The starting design was a 78-residue minibinder of four helices, modelled against a histidine phosphatase superfamily (branch 1) protein from Acetatifactor muris. Every structure and binding outcome described here was computed, not measured.

Target sequence: MRAMIIRHGKVDFQWRNWSTSIQFNEDCKLYDKAPIFPLVSDGTPTDYPDIFISSLRRSRETADQLSGEKEYISTKLLDEVPLSAGINSHKRLPLLFWNVCGRLQWLFNSRSQKEGRTETVYRAGQFVEMIIKRDKDCMIVTHGFFMHTLIKQMRKQGFRIHHKRFRYSNEEWVIGER

Starting binder sequence: MTDKEKKLKEAAEKFKKLAAKIKKEFEENGGEVDEELLDELDDAFDAVAKLKKEGSLEVLFSPDFLLVLIYIIINTGR

This is the structural model for those sequences.
């Protein structure tokens, strides 16, 4: 079976470069509600019997632009790893601080984040088991940070991944074959 | 040295070597790294964390690993 894994299109949102914990969390909520820009890439193959999207707006809008509003299978298993301010701060801190702090908290399964690394591995594994069981070619529209865990789980379950570089730019796709 | 202490030492050294290798590849290859090396680092992280000994967490905060994590975060976004 063949799976195409795509990172969603670029979101039309401007992050504050410096923010308090409350301001960072506000930006996270606004980011999740923002539309994507029109896709820059074209010629992406979209003729797949199954099209999976996450529950997030940016994933659905990407699929709509690629495939012309076909029927999708939406699942929270493909959602981006949640990220929020894991500490309280009334002082503004750099955007990079909030991102790094939150992902370290994720890595160590800290209760300061909604989801830890163990939970992410589990739901990625559940998704891979489901697509193997369906045994159909599929397109998967998901998120940049989650893709690392998803692709690792696909390799463990016997997929050969053609793209061997770690970076997943917006709209970029990789192919896995099993 | 106990069997657990020996296993932890071996896992910690493997983790540190992988983190340094991946950091070096990022620096030398214009931010490109073989993703299978990242999978190996992830497995080495698990091996150290699973042993759950005092001091094992210190190894996971190595400067090389923190730089690799920063680079991943900058390049993957959300």
């Amino acid at each position: 079976m063949r799976a195409m894994i795509i990172r969603h299109g670029k979101v039309d949102f401007q992050w504050r470069n410096w923010s308090t914990s409350i301001q960072f969390n506000e930006d996270c909520k606004l980011y999740d509600k923002a539309p994507i820009f029109p896709l820059v890439s074209d010629g992406t193959p979209t003729d797949y019997p199954d099209i999976f999207i996450s529950s997030l707006r940016r994933s659905r809008e990407t699929a709509d632009q690629l495939s012309g509003e076909k029927e999708y299978i939406s699942t929270k298993l493909l959602d981006e790893v949640p990220l929020s301010a894991g500490i309280n701060s009334h002082k503004r801190l750099p955007l990079l601080f909030w991102n790094v702090c939150g992902r370290l908290q994720w890595l160590f399964n800290s209760r300061s984040q909604k989801e830890g690394r163990t939970e992410t591995v589990y739901r990625a594994g559940q998704f891979v088991e489901m697509i193997i069981k369906r045994d159909k070619d599929c397109m998967i529209v998901t998120h940049g940070f989650f893709m690392h865990t998803l692709i690792k789980q696909m390799r463990k379950q016997g997929f050969r991944i053609h793209h061997k570089r770690f970076r997943y730019s917006n709209e970029e796709w990789v192919i896995g074959e099993r | 040295m106990t069997d657990k202490e020996k296993k932890l030492k071996e896992a910690a050294e493997k983790f540190k070597k992988l983190a340094a290798k991946i950091k070096k590849e990022f620096e030398e290859n214009g931010g490109e790294v073989d993703e299978e090396l990242l999978d190996e680092l992830d497995d080495a992280f698990d091996a150290v964390a699973k042993l759950k000994k005092e001091g094992s967490l210190e190894v996971l905060f190595s400067p090389d690993f923190l730089l690799v994590l920063i680079y991943i975060i900058i390049n993957t976004g959300r």

Acidic residues on binder helix 2 paired with target Arg117, Lys152 and Arg155. Binder Phe45 and hydrophobic residues of helices 3 and 4 covered a helical target surface that included Val100, Leu104, Leu107 and Phe108. The binder loop before helix 2 ran alongside the target loop bearing Arg165, Phe166 and Arg167, and the binder's C-terminus reached target Arg7, His8 and Tyr31.

The first step, D39E+F45V+L66W, ranked far worse than the starting design. Binder Asp39 had formed a salt bridge with target Arg155 and lain against Lys152, while Phe45 and Leu66 had covered target Leu107, Phe108 and Leu104. The variant had no reliable pose. Shrinking one hydrophobic side chain and enlarging another may have spoiled the fit, but no mutation was tested alone.

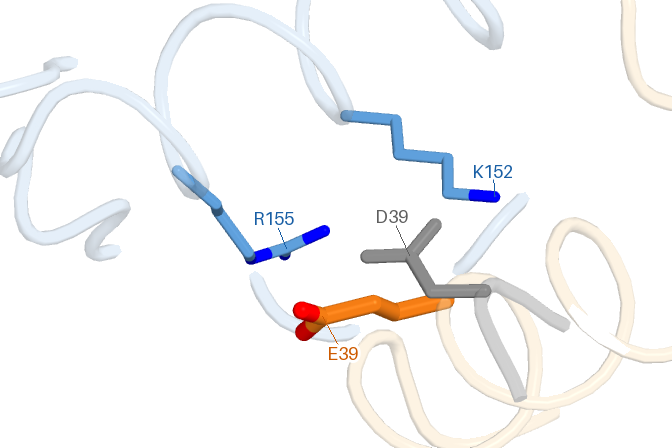
D39E near target Lys152 and Arg155, with the variant superposed on the earlier pose (old side chain gray, new orange, target residues blue). In every panel, a dashed line is a polar contact in that particular model; the text counts only contacts that most of the models share.

D43P was predicted to be strongly deleterious. Binder Asp43 had paired with target Lys152, and the variant could not be placed with confidence. Proline removes both the charge and a backbone hydrogen-bond donor, so it probably disturbed helix 2 as well.

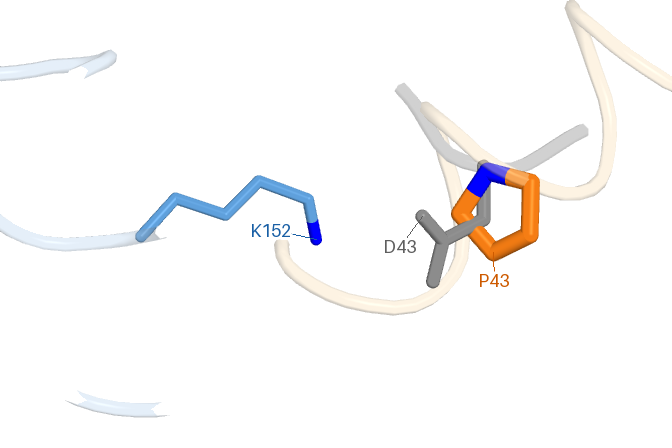
D43P beside target Lys152.

With V33A, predicted affinity increased, and the variant became the current lead. This binder loop residue kept its backbone hydrogen bond to target Phe166, and binder Ile72 gained contact with target Phe145. A smaller side chain may have helped the loop settle, although its own contacts did not explain the gain.

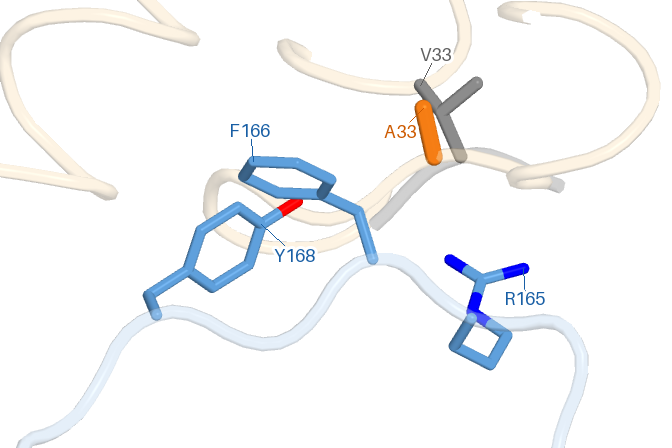
V33A with target Arg165, Phe166 and Tyr168.

F61Y ranked better and was carried forward. In binder helix 3, Phe61 had rested on target Phe108, whereas tyrosine made no persistent target contact. Elsewhere, binder Asp39 and Asp42 gained hydrogen bonds to target Lys152 and His148, and Ile70 reached target Leu96, but Asp42 lost its salt bridge to Arg117. Any benefit therefore appeared indirect.

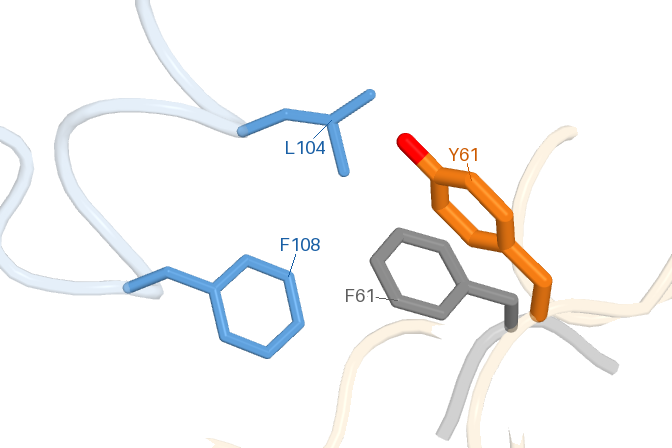
F61Y with target Leu104 and Phe108.

The next step, E32D+E35A+Y61L, was superior by the score and became the current lead. In the binder loop, the shorter Asp32 formed a salt bridge with target Arg165 instead of Arg167, and hydrogen-bonded to the backbone of Phe166 and Arg167. Ala35 gave up the glutamate's bonds to target Arg155 and Tyr168 but retained a backbone bond to Lys164. Leu61 restored contact with target Phe108, and the Asp42 bridge to Arg117 returned. Closer loop pairing and renewed hydrophobic packing were both plausible causes, but could not be separated.

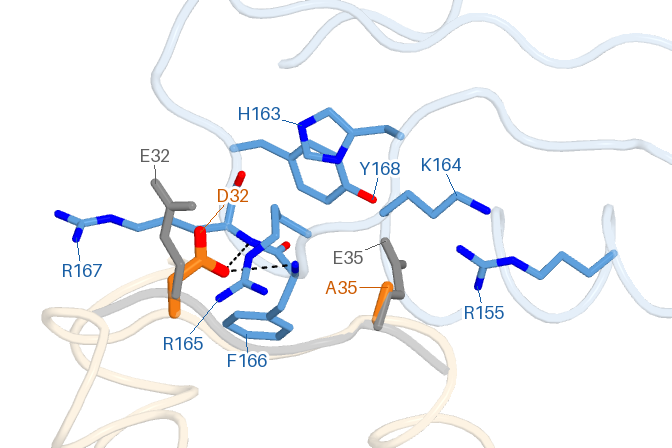
E32D and E35A with target Arg155 and the stretch from His163 to Tyr168.

I73F was predicted to be neutral and was not kept. In binder helix 4, Ile73 had touched target Asn99, Val100 and Arg103. The larger ring left Asn99 and reached Leu104 and Phe145, while nearby binder residues gained some contacts and lost others, apparently with no net benefit.

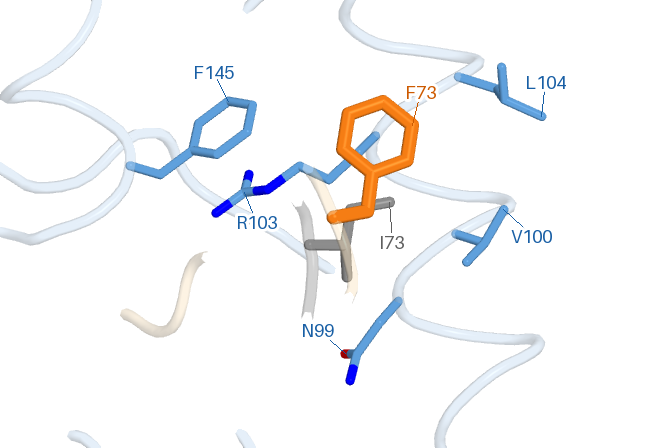
I73F among target Asn99, Val100, Arg103, Leu104 and Phe145.

I72V left predicted affinity essentially unchanged, so the current lead stood. Valine contacted target Phe145 and Phe166 just as isoleucine had, suggesting that the extra carbon was dispensable.

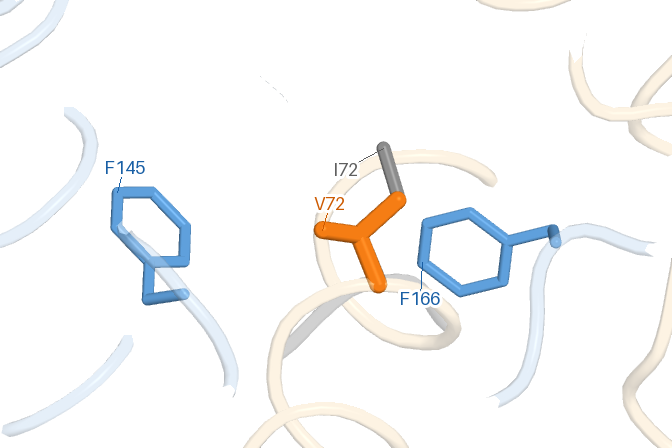
I72V against target Phe145 and Phe166.

D34E ranked level with the current lead and was set aside. Either acid at this binder loop position only grazed target Lys164 and Arg165, so the added length found no salt-bridge partner.

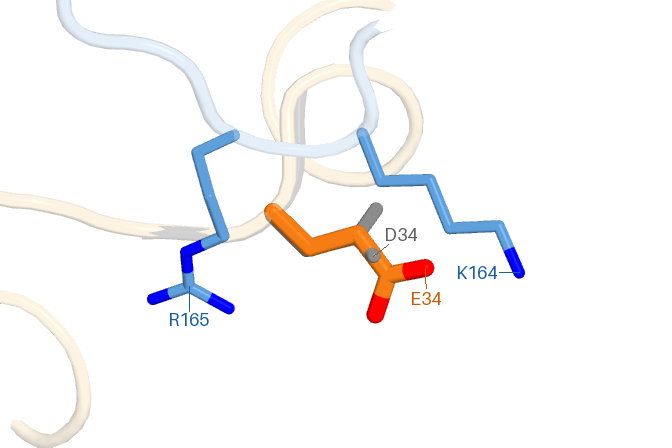
D34E near target Lys164 and Arg165.

A35E+F65E+I73V was predicted to bind much more weakly. Binder Glu35 gained a hydrogen bond to target His148, and Val73 kept the isoleucine's partners, but Glu65 lost the contact that Phe65 had made with target Leu107. Since glutamate had occupied position 35 in earlier leads, a charge beside the hydrophobic patch was the likeliest cause, though it was not isolated.

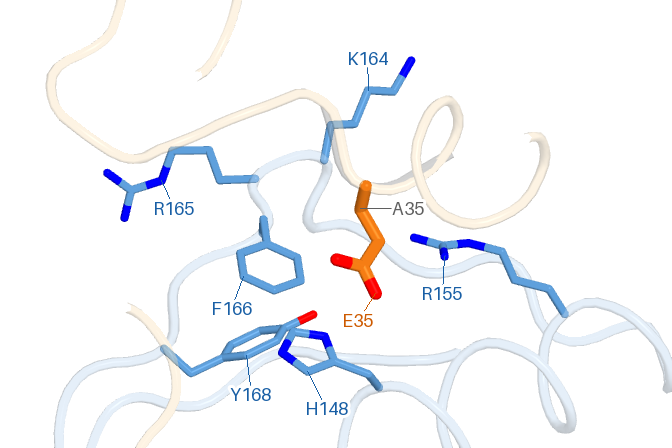
A35E with target His148, Arg155, Lys164, Arg165, Phe166 and Tyr168.

F65Y+I72K+I74H was inferior by the score. Binder Tyr65 still lay on target Leu107, but Lys72 retained only Phe166 of the isoleucine's two aromatic partners, and His74 lost a marginal contact with Leu96. Binder Asp42 also lost its salt bridges to target Arg117 and Lys152. Lysine may have been poorly suited to an aromatic site on this positively charged surface, although any of the mutations could have contributed.

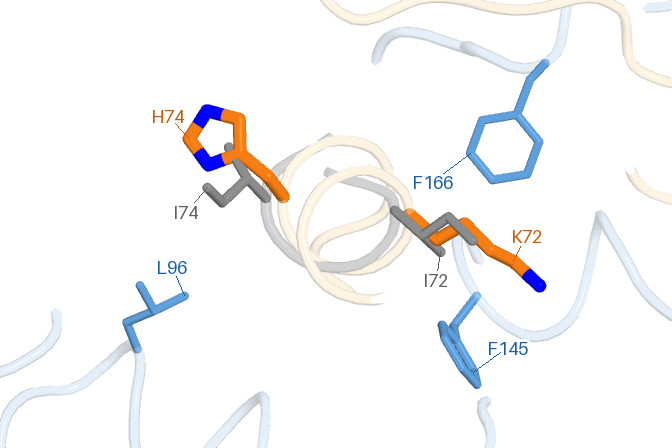
I72K and I74H with target Leu96, Phe145 and Phe166.

Predicted affinity held steady with I70L, which was not adopted. Binder Ile70 had only brushed target Val100, whereas leucine packed against Leu96. This helix 4 position seemed to accept either isomer.

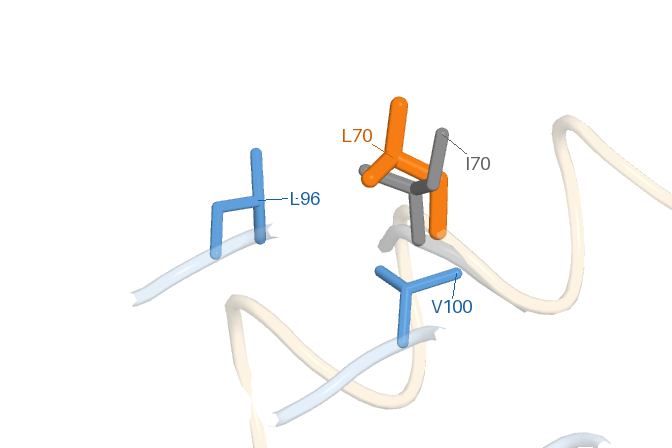
I70L near target Leu96 and Val100.

N29E was also predicted to be neutral and was dropped. Both side chains lay in the binder loop at the fringe of target Arg165, and the added charge formed no salt bridge.

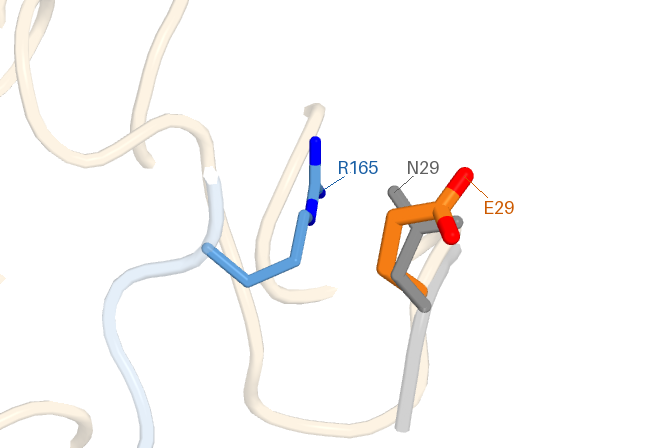
N29E near target Arg165.

L57F ranked about the same as the current lead, which was retained. Leucine and phenylalanine in binder helix 3 both packed against target Phe108, so an aromatic ring offered no evident advantage.

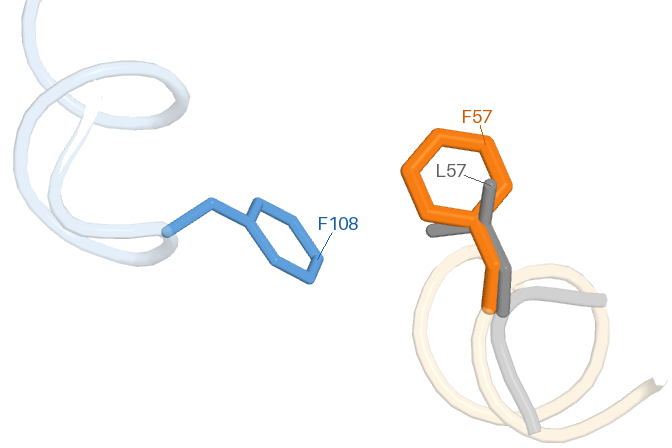
L57F beside target Phe108.

R78D made no clear difference to predicted affinity and was not carried forward. The binder's terminal arginine had bonded through its backbone to target His8 and Tyr31 and lain against Trp15, Tyr31 and Leu83. Aspartate formed a salt bridge with target Arg7 and hydrogen bonds with His8, Tyr31 and Asn170, but left Trp15 and Leu83. The polar gains may have offset the lost packing.

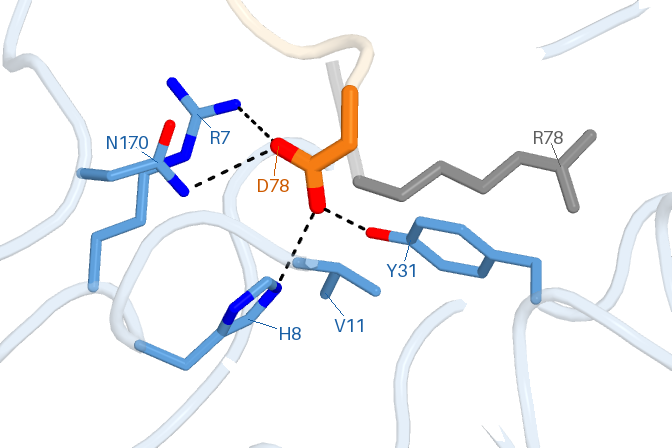
R78D with target Arg7, His8, Val11, Tyr31 and Asn170, the old binder superposed on the new pose.

With L57M+F65D+R78P, predicted affinity decreased sharply. Binder Met57 made only glancing contact with target Phe108, which binder Leu60 also left, and Asp65 lost Leu107. Pro78 kept its backbone bond to target His8 and its packing on Tyr31, but not the contacts with Trp15 and Leu83. Both variants with an acid at position 65 had thus fared very poorly, suggesting a need for hydrophobic cover there, although each carried other mutations.

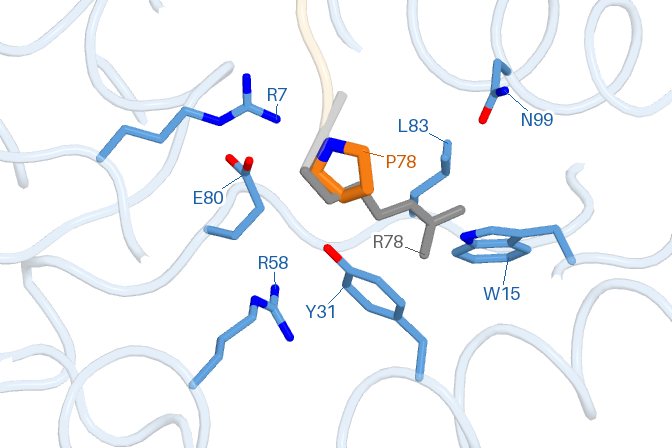
R78P with target Arg7, Trp15, Tyr31, Arg58, Glu80, Leu83 and Asn99.

The best design overall was the lead established by the fifth step, E32D+V33A+E35A+F61L relative to the start. It ranked far better than the starting design, and its interface was predicted with confidence.

Final binder sequence: MTDKEKKLKEAAEKFKKLAAKIKKEFEENGGDADAELLDELDDAFDAVAKLKKEGSLEVLLSPDFLLVLIYIIINTGR

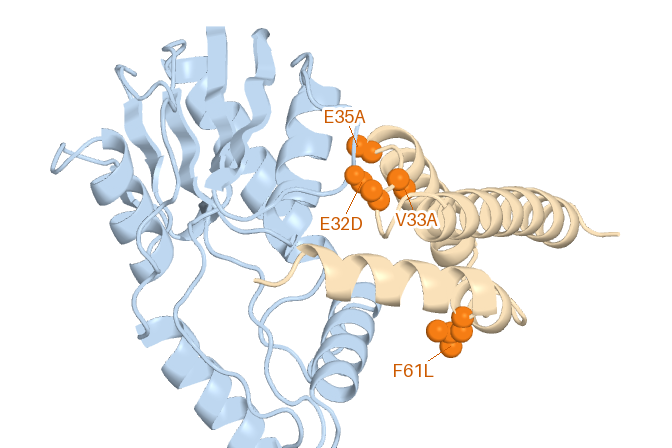
The final complex, with the target pale blue, the binder pale orange and side chains differing from the start as orange spheres.

Overall, the predictions favored hydrophobic side chains at binder positions 45, 57, 60, 61, 65, 66, 69 and 73, over the target surface from Val100 to Phe108, although position 61 could forgo its contact. They favored isoleucine or valine at position 72, against target Phe145 and Phe166. The best design also kept aspartates at 39, 42, 43 and 46 facing target Arg117, Lys152 and Arg155, and paired with the target loop around Phe166 through Asp32 and the backbones of Ala33 and Ala35. Binder Thr76 and Arg78 held the region around target Arg7 and His8, with aspartate an equal alternative at 78. The substitutions tried at peripheral positions 29, 34 and 70 mattered little. The predictions argued against proline at 43 within helix 2 and, less certainly because they came in combinations, against an acid at 65, lysine at 72, and the paired size changes at 45 and 66.